# Single substitutions in a nanobody against a DUF5753 domain-containing protein

The starting design is a 118-residue nanobody (VHH) modelled against a largely helical face of a DUF5753 domain-containing protein from Streptosporangiaceae.

Target sequence: MAVLHPRRVAWEGARIFVVAAKSDAYPWLSENVGHYLGIMYQLQLSETRLRLQAETGAAAAETAYEEVGAWRARLDDLLDTHPGTASILTQLITETTARLP

Starting design: QVQLQESGGGLVQAGGSLRLSCAASGYTFDIFLMGWYRQAPGKEREFVAAILDGYLTYYADSVKGRFTISRDNAKNTVYLQMNSLKPEDTAVYYCAALTDGRSRKRYWGQGTQVTVSS

Computed backbone of the complex, before any changes:
């Protein structure tokens, strides 16, 4: 993965977190989000998973779209507050992507 | 701004197949989700299928197993393969694109007519 602009890291992270929330990569991602980003992000990711699991069809598609927006805002705020987290997020994106089908 | 152009509609007999295409142009980098909706005469527009960034697909129960959504990233085009068509699939099919990034907006195509005769 090429070096990403910080704004792109937040956007890519949000997309991959939502995609991975319902995947076999979720246990790995959840643990590493908790470890590197903190328990509040880990809990928010678990809520994302639960919301996505509760719905099918149109509702699931709408929820995925809402969750991407929410995660992008969270990760933008994280990178604004702790810019050094960009490298950690990039690594999480790369490792999560490798664990998806 | 994003522009969407549907194609591939037409008249087909029940049990037949059609493949719809939707080409996206303009500022396409921010497109997060693309999909298909349909509207039959006298009815509300309903969800058919969506694809999230090439990873996840979603289907309405009424089309699951018969319709397949896919995306050609090189052409910024999504497809809807419609098999085992029934008269109740008759509708105008609309492509939709949802952006996230610089803006969060919904874009619609002009629609393409699908008519399934018995």
């Amino acid at each position: 993965m090429a070096v990403l602009h910080p704004r792109r890291v937040a956007w890519e992270g949000a997309r991959i977190f939502v995609v991975a929330a319902k995947s076999d990569a979720y246990p790995w991602l959840s643990e590493n989000v908790g470890h590197y980003l903190g328990i509040m992000y880990q809990l928010q990711l678990s809520e994302t998973r639960l919301r996505l699991q509760a719905e099918t069809g149109a509702a699931a598609a709408e929820t995925a779209y809402e969750e991407v927006g929410a995660w992008r805002a969270r990760l933008d705020d994280l990178l604004d507050t702790h810019p050094g987290t960009a490298s950690i997020l990039t690594q999480l994106i790369t490792e999560t992507t490798a664990r998806l089908p | 701004q994003v522009q969407l152009q549907e194609s591939g509609g037409g008249l087909v007999q029940a049990g037949g197949s059609l493949r719809l295409s939707c080409a996206a142009s303009g500022y396409t980098f921010d497109i997060f989700l693309m999909g298909w909706y349909r509207q039959a005469p006298g009815k509300e527009r309903e969800f058919v299928a969506a694809i999230l960034d090439g990873y996840l697909t979603y289907y309405a129960d009424s089309v699951k197993g018969r319709f397949t959504i896919s995306r050609d990233n090189a052409k910024n085009t999504v497809y809807l393969q419609m098999n085992s068509l029934k008269p109740e699939d008759t509708a105008v099919y609309y492509c939709a694109a949802l952006t996230d990034g610089r803006s969060r907006k919904r874009y619609w195509g002009q629609g393409t007519q699908v008519t399934v005769s018995s």

Numbering is sequential along each chain, not by an antibody scheme. The nanobody's CDR1 rests on target Arg15, Ala61, Tyr65 and Val68. CDR2 covers target Val19, Ala60 and Ala61 and forms a salt bridge from its Asp53 to target Arg15. CDR3 meets target Glu62, Tyr65 and Arg72, while framework Phe47 lies against target Gly57, Ala58 and Ala61.

All structures and effects on binding are computed, not measured, and reflect how a predictive model rates the interface. Each design makes one nanobody substitution in the working design, the best so far, and is compared with it.

## p.Arg104Pro

Arg104 in CDR3 packs against target Tyr65 and hydrogen-bonds to its backbone. Proline here is far inferior by the score. The complex has no reliable predicted arrangement, so new contacts cannot be assigned. Proline lacks arginine's reach and hydrogen-bond donors, and may also distort the loop.

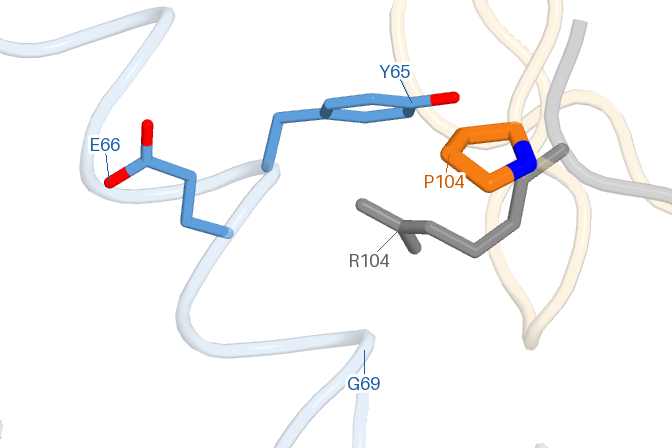
Position 104 with p.Arg104Pro near target Tyr65, Glu66 and Gly69, with the old side chain gray, the new one orange and target residues blue. The close-ups each come from a single predicted structure, whose polar contacts are dashed; the discussion ignores those that don't recur across predictions.

## p.Leu56Met

Leu56 in CDR2 grazes target Val19. The exchange leaves predicted affinity about the same and is not kept. Methionine packs against target Lys22, and one flexible hydrophobic side chain apparently serves about as well as another.

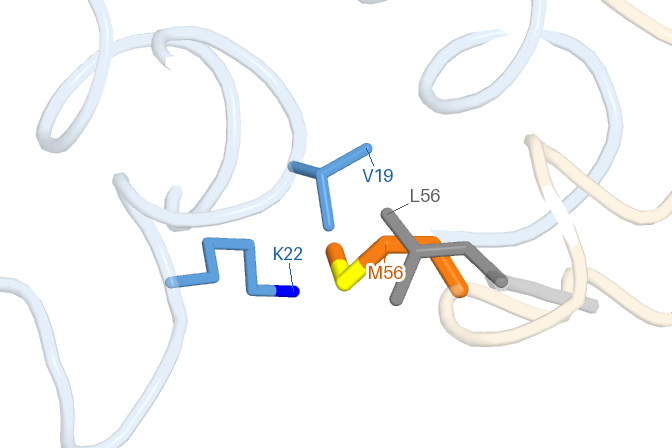
Position 56 with p.Leu56Met beside target Val19 and Lys22.

## p.Leu98Asn

Leu98 in CDR3 lies against target Tyr65. The asparagine design is comparable by the score, and leucine stays. Asn98 still packs on that tyrosine, although nanobody Phe47 loses contact with target Ala61. The position seems to tolerate a polar residue of similar size.

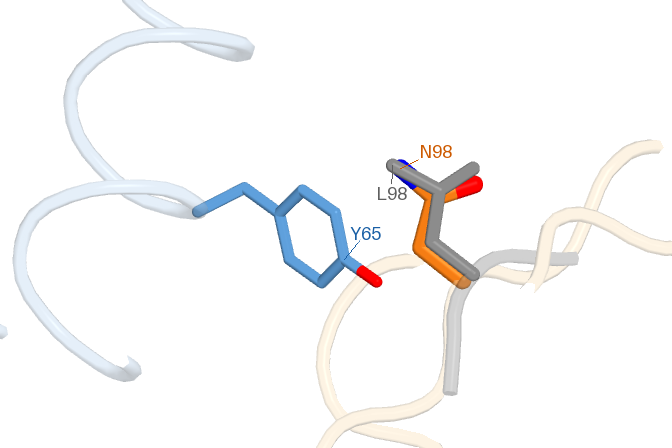
Position 98 with p.Leu98Asn beside target Tyr65.

## p.Tyr58Phe

Tyr58 in CDR2 covers target Ala60 and Ala61. Removing its hydroxyl is expected to enhance affinity, and this becomes the working design. Phe58 keeps both contacts and adds target Ala64, although nanobody Thr99 loses its backbone hydrogen bond to target Tyr65. Alanine side chains offer a hydroxyl no partner, so a wholly nonpolar ring probably suits this patch better.

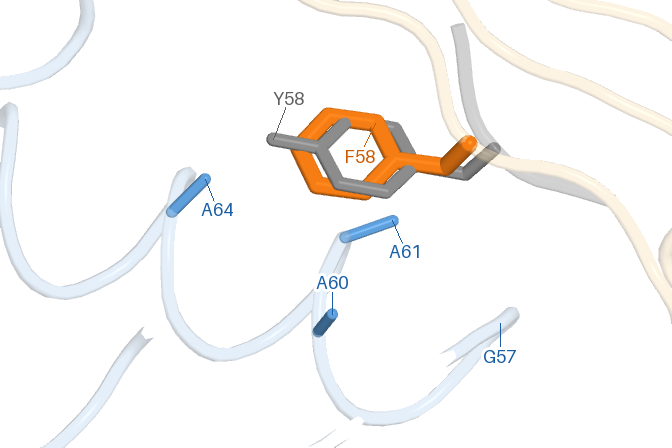
Position 58 with p.Tyr58Phe near target Gly57, Ala60, Ala61 and Ala64.

## p.Asp100Leu

Asp100 in CDR3 packs on target Trp11 and makes a backbone hydrogen bond to target Arg72. Leucine is expected to reduce affinity greatly and is set aside. It keeps both interactions and adds packing on target Tyr65, Val68 and Gly69. Nanobody Thr99 regains its hydrogen bond, while Phe32 leaves target Arg15. Extra hydrophobic contact may be poor compensation for removing a negative charge near Arg72.

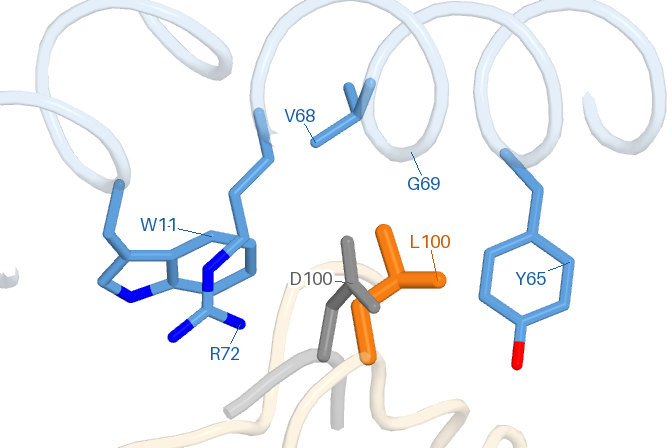
Position 100 with p.Asp100Leu among target Trp11, Tyr65, Val68, Gly69 and Arg72.

## p.Thr99Ser

Thr99 in CDR3 now only brushes target Tyr65. The serine design is superior by the score and is carried forward. Ser99 makes a backbone hydrogen bond to that tyrosine, and neighbouring Asp100 gains a salt bridge with target Arg72. Removing threonine's methyl branch may let the loop settle more favorably.

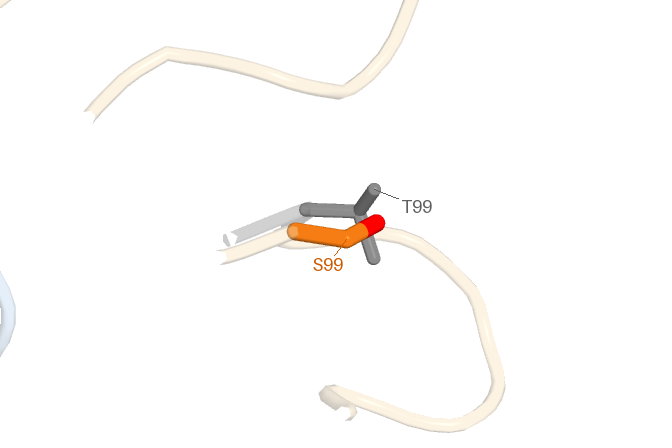
Position 99 with p.Thr99Ser, with no target residue near enough to be drawn.

## p.Leu33Met

Leu33 in CDR1 lightly touches target Ala61 and Tyr65. Methionine is expected to enhance affinity and joins the working design. Its contacts remain light but extend to target Ala64, and nanobody Arg102 gains a salt bridge with target Asp76. The longer, unbranched chain may fit the helix surface better, though the gain could also be indirect.

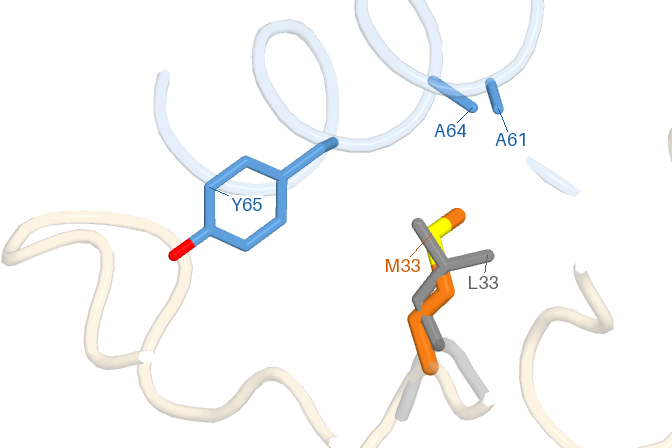
Position 33 with p.Leu33Met near target Ala61, Ala64 and Tyr65.

## p.Asp100Leu with Met33 and Ser99 present

In this background, Asp100 forms a salt bridge with target Arg72. Leucine is again far inferior by the score. It packs on target Trp11, Val68 and Arg72 and makes a backbone hydrogen bond to Arg72, but cannot pair with its charge. Nanobody Arg102 loses its salt bridge, and Arg104 its backbone hydrogen bond to target Tyr65. Both backgrounds suggest that aspartate suits this basic neighbourhood, with or without a direct salt bridge.

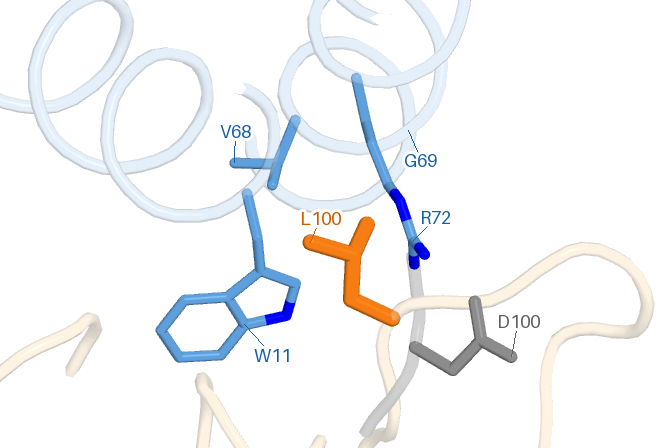
Position 100 with p.Asp100Leu near target Trp11, Val68, Gly69 and Arg72.

## p.Asp30Ser

Asp30 in CDR1 makes marginal contact with target Trp11. Serine is expected to reduce affinity, so aspartate remains. Ser30 has no consistent target contact. Nanobody Leu52 gains target Val68, while Arg104 loses its backbone hydrogen bond to target Tyr65. The small local change does not readily explain the result.

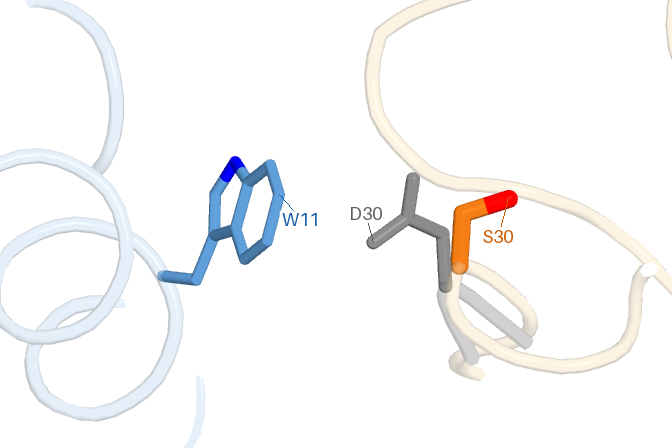
Position 30 with p.Asp30Ser near target Trp11.

## p.Met33Val

Met33 lightly contacts target Ala61, Ala64 and Tyr65. With valine, the design is far inferior by the score. Val33 grazes only Tyr65. Nanobody Leu52 moves from target Val19 to Ala64, and Asp53 loses packing on target Arg15. The order of methionine, leucine, then valine suggests that reach matters here, and that a short, branched residue may unsettle CDR2.

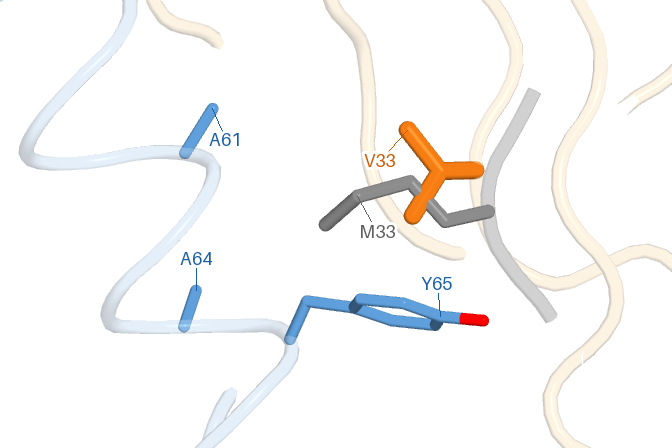
Position 33 with p.Met33Val near target Ala61, Ala64 and Tyr65.

## p.Leu52Phe

Leu52 in CDR2 rests on target Val19. Phenylalanine is expected to reduce affinity and is not adopted. The ring contacts target Val18, Val19, Ala64 and Val68, but the salt bridge from nanobody Arg102 to target Asp76 disappears. Added bulk between the helices may shift the nanobody at a cost elsewhere.

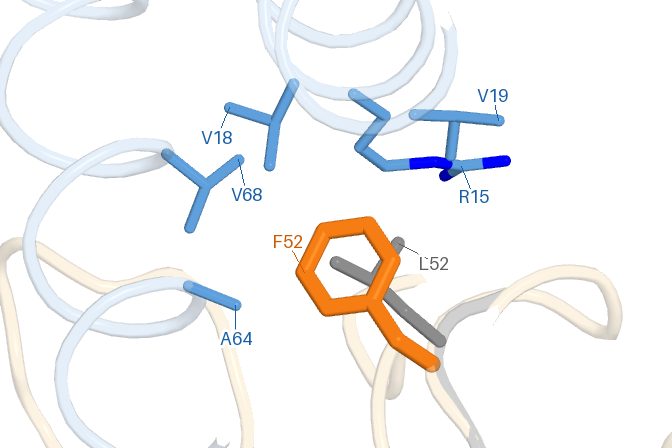
Position 52 with p.Leu52Phe among target Arg15, Val18, Val19, Ala64 and Val68.

## p.Phe32Tyr

Phe32 in CDR1 nestles among target Trp11, Arg15, Tyr65 and Val68. Adding a hydroxyl gives a design that is inferior by the score. Tyr32 loses Tyr65 and retains the others, while nanobody Leu52 gains target Val68 and Leu56 loses target Lys22. This closely packed site probably accommodates the extra polar group poorly.

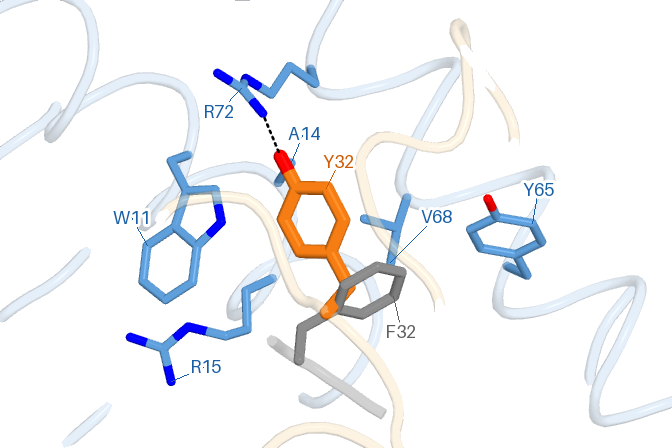
Position 32 with p.Phe32Tyr among target Trp11, Ala14, Arg15, Tyr65, Val68 and Arg72.

## p.Leu52Tyr

Leu52, still packed on target Val19, is here replaced by tyrosine. This too is expected to reduce affinity. Tyr52 instead contacts target Ala61, Ala64 and Tyr65 and hydrogen-bonds to the Ala61 backbone. The nanobody gains contacts elsewhere with target Trp11 and Pro101, but its Phe32 leaves Trp11 and its Asp53 loses both packing and the salt bridge with target Arg15. Both aromatic variants appear too bulky to preserve the surrounding interactions.

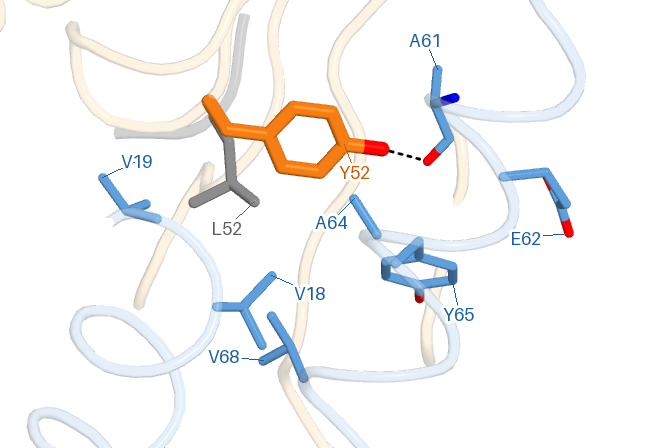
Position 52 with p.Leu52Tyr near target Val18, Val19, Ala61, Glu62, Ala64, Tyr65 and Val68.

## p.Gly101Asp

Gly101 in CDR3 skims target Trp11, Tyr65, Gly69 and Arg72. Aspartate is inferior by the score, and glycine is retained. Asp101 only brushes Arg72, with no salt bridge, and nanobody Phe32 loses target Tyr65. Glycine's small size and flexible backbone may allow the loop's close approach.

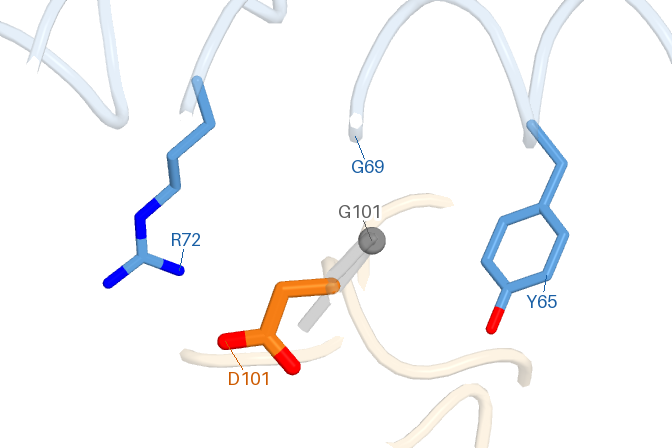
Position 101 with p.Gly101Asp near target Tyr65, Gly69 and Arg72.

## p.Arg102Ile

Arg102 in CDR3 packs on target Gly69 and pairs with target Asp76, while lying near the like charge of target Arg72. Isoleucine is expected to reduce affinity and is not kept. It packs on Arg72, and nanobody Arg106 gains contact with target Tyr65. The lost salt bridge apparently outweighs any relief from repulsion.

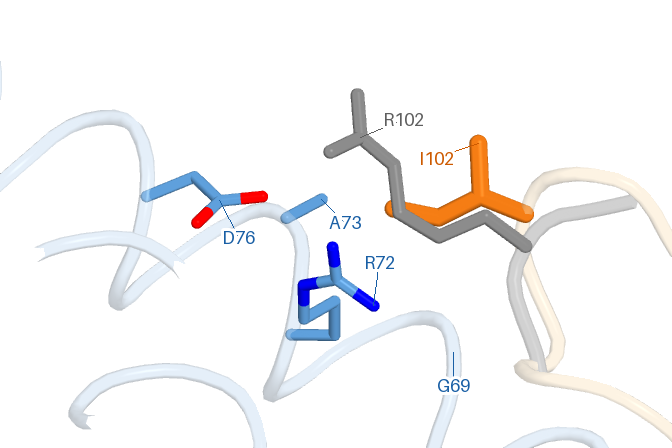
Position 102 with p.Arg102Ile near target Gly69, Arg72, Ala73 and Asp76.

## p.Leu56Trp

Leu56 now packs against target Val19 and Lys22. By the score, tryptophan is far inferior. It keeps those contacts, adds target Ser23 and hydrogen-bonds to the Val19 backbone. Nanobody Asp100 gains a backbone hydrogen bond to target Trp11, but Phe58 loses target Ala64 and Arg102 its salt bridge. Since methionine is tolerated, the large, rigid ring is the likely problem.

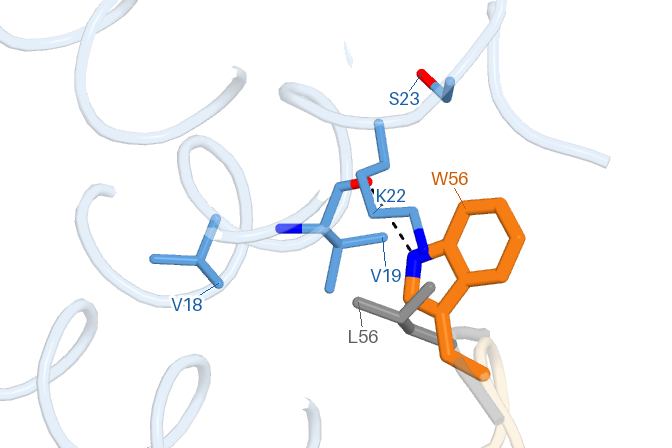
Position 56 with p.Leu56Trp beside target Val18, Val19, Lys22 and Ser23.

## The final design and the target's preferences

The best design combines p.Leu33Met, p.Tyr58Phe and p.Thr99Ser. It is far superior to the starting design by the score, and its interface is predicted with confidence.

Final design: QVQLQESGGGLVQAGGSLRLSCAASGYTFDIFMMGWYRQAPGKEREFVAAILDGYLTFYADSVKGRFTISRDNAKNTVYLQMNSLKPEDTAVYYCAALSDGRSRKRYWGQGTQVTVSS

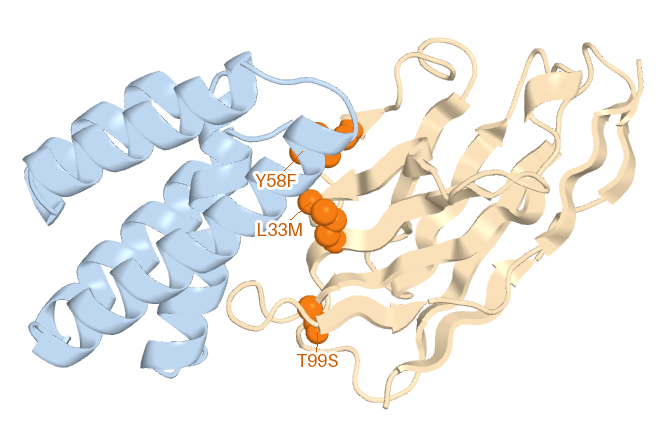
The final complex, with the target pale blue, the nanobody pale orange and the side chains that differ from the start as orange spheres.

The predictions favor a closely fitted nonpolar centre. On the nanobody, this means phenylalanine rather than tyrosine at 32, against target Trp11, Arg15, Tyr65 and Val68, and at 58, over the target's alanine patch. Position 33 benefits from methionine's reach. Beside target Val19, leucine suits 52, and either leucine or methionine suits 56.

Around this centre, the modelled interface relies on complementary charges. Nanobody Asp53 pairs with target Arg15, Asp100 with target Arg72, Arg102 with target Asp76, and Arg104 and Arg106 with target Glu62, although 53 and 106 are not varied here. The predictions also favor small Ser99 and Gly101 where CDR3 passes target Tyr65, and retention of nanobody Asp30, while position 98 accepts leucine or asparagine.

They disfavor aromatic bulk at 52 and 56, a short side chain at 33, proline at 104, and hydrophobic replacements for the charges at 100 and 102. Added local contact often accompanies lower predicted affinity when interactions elsewhere are lost.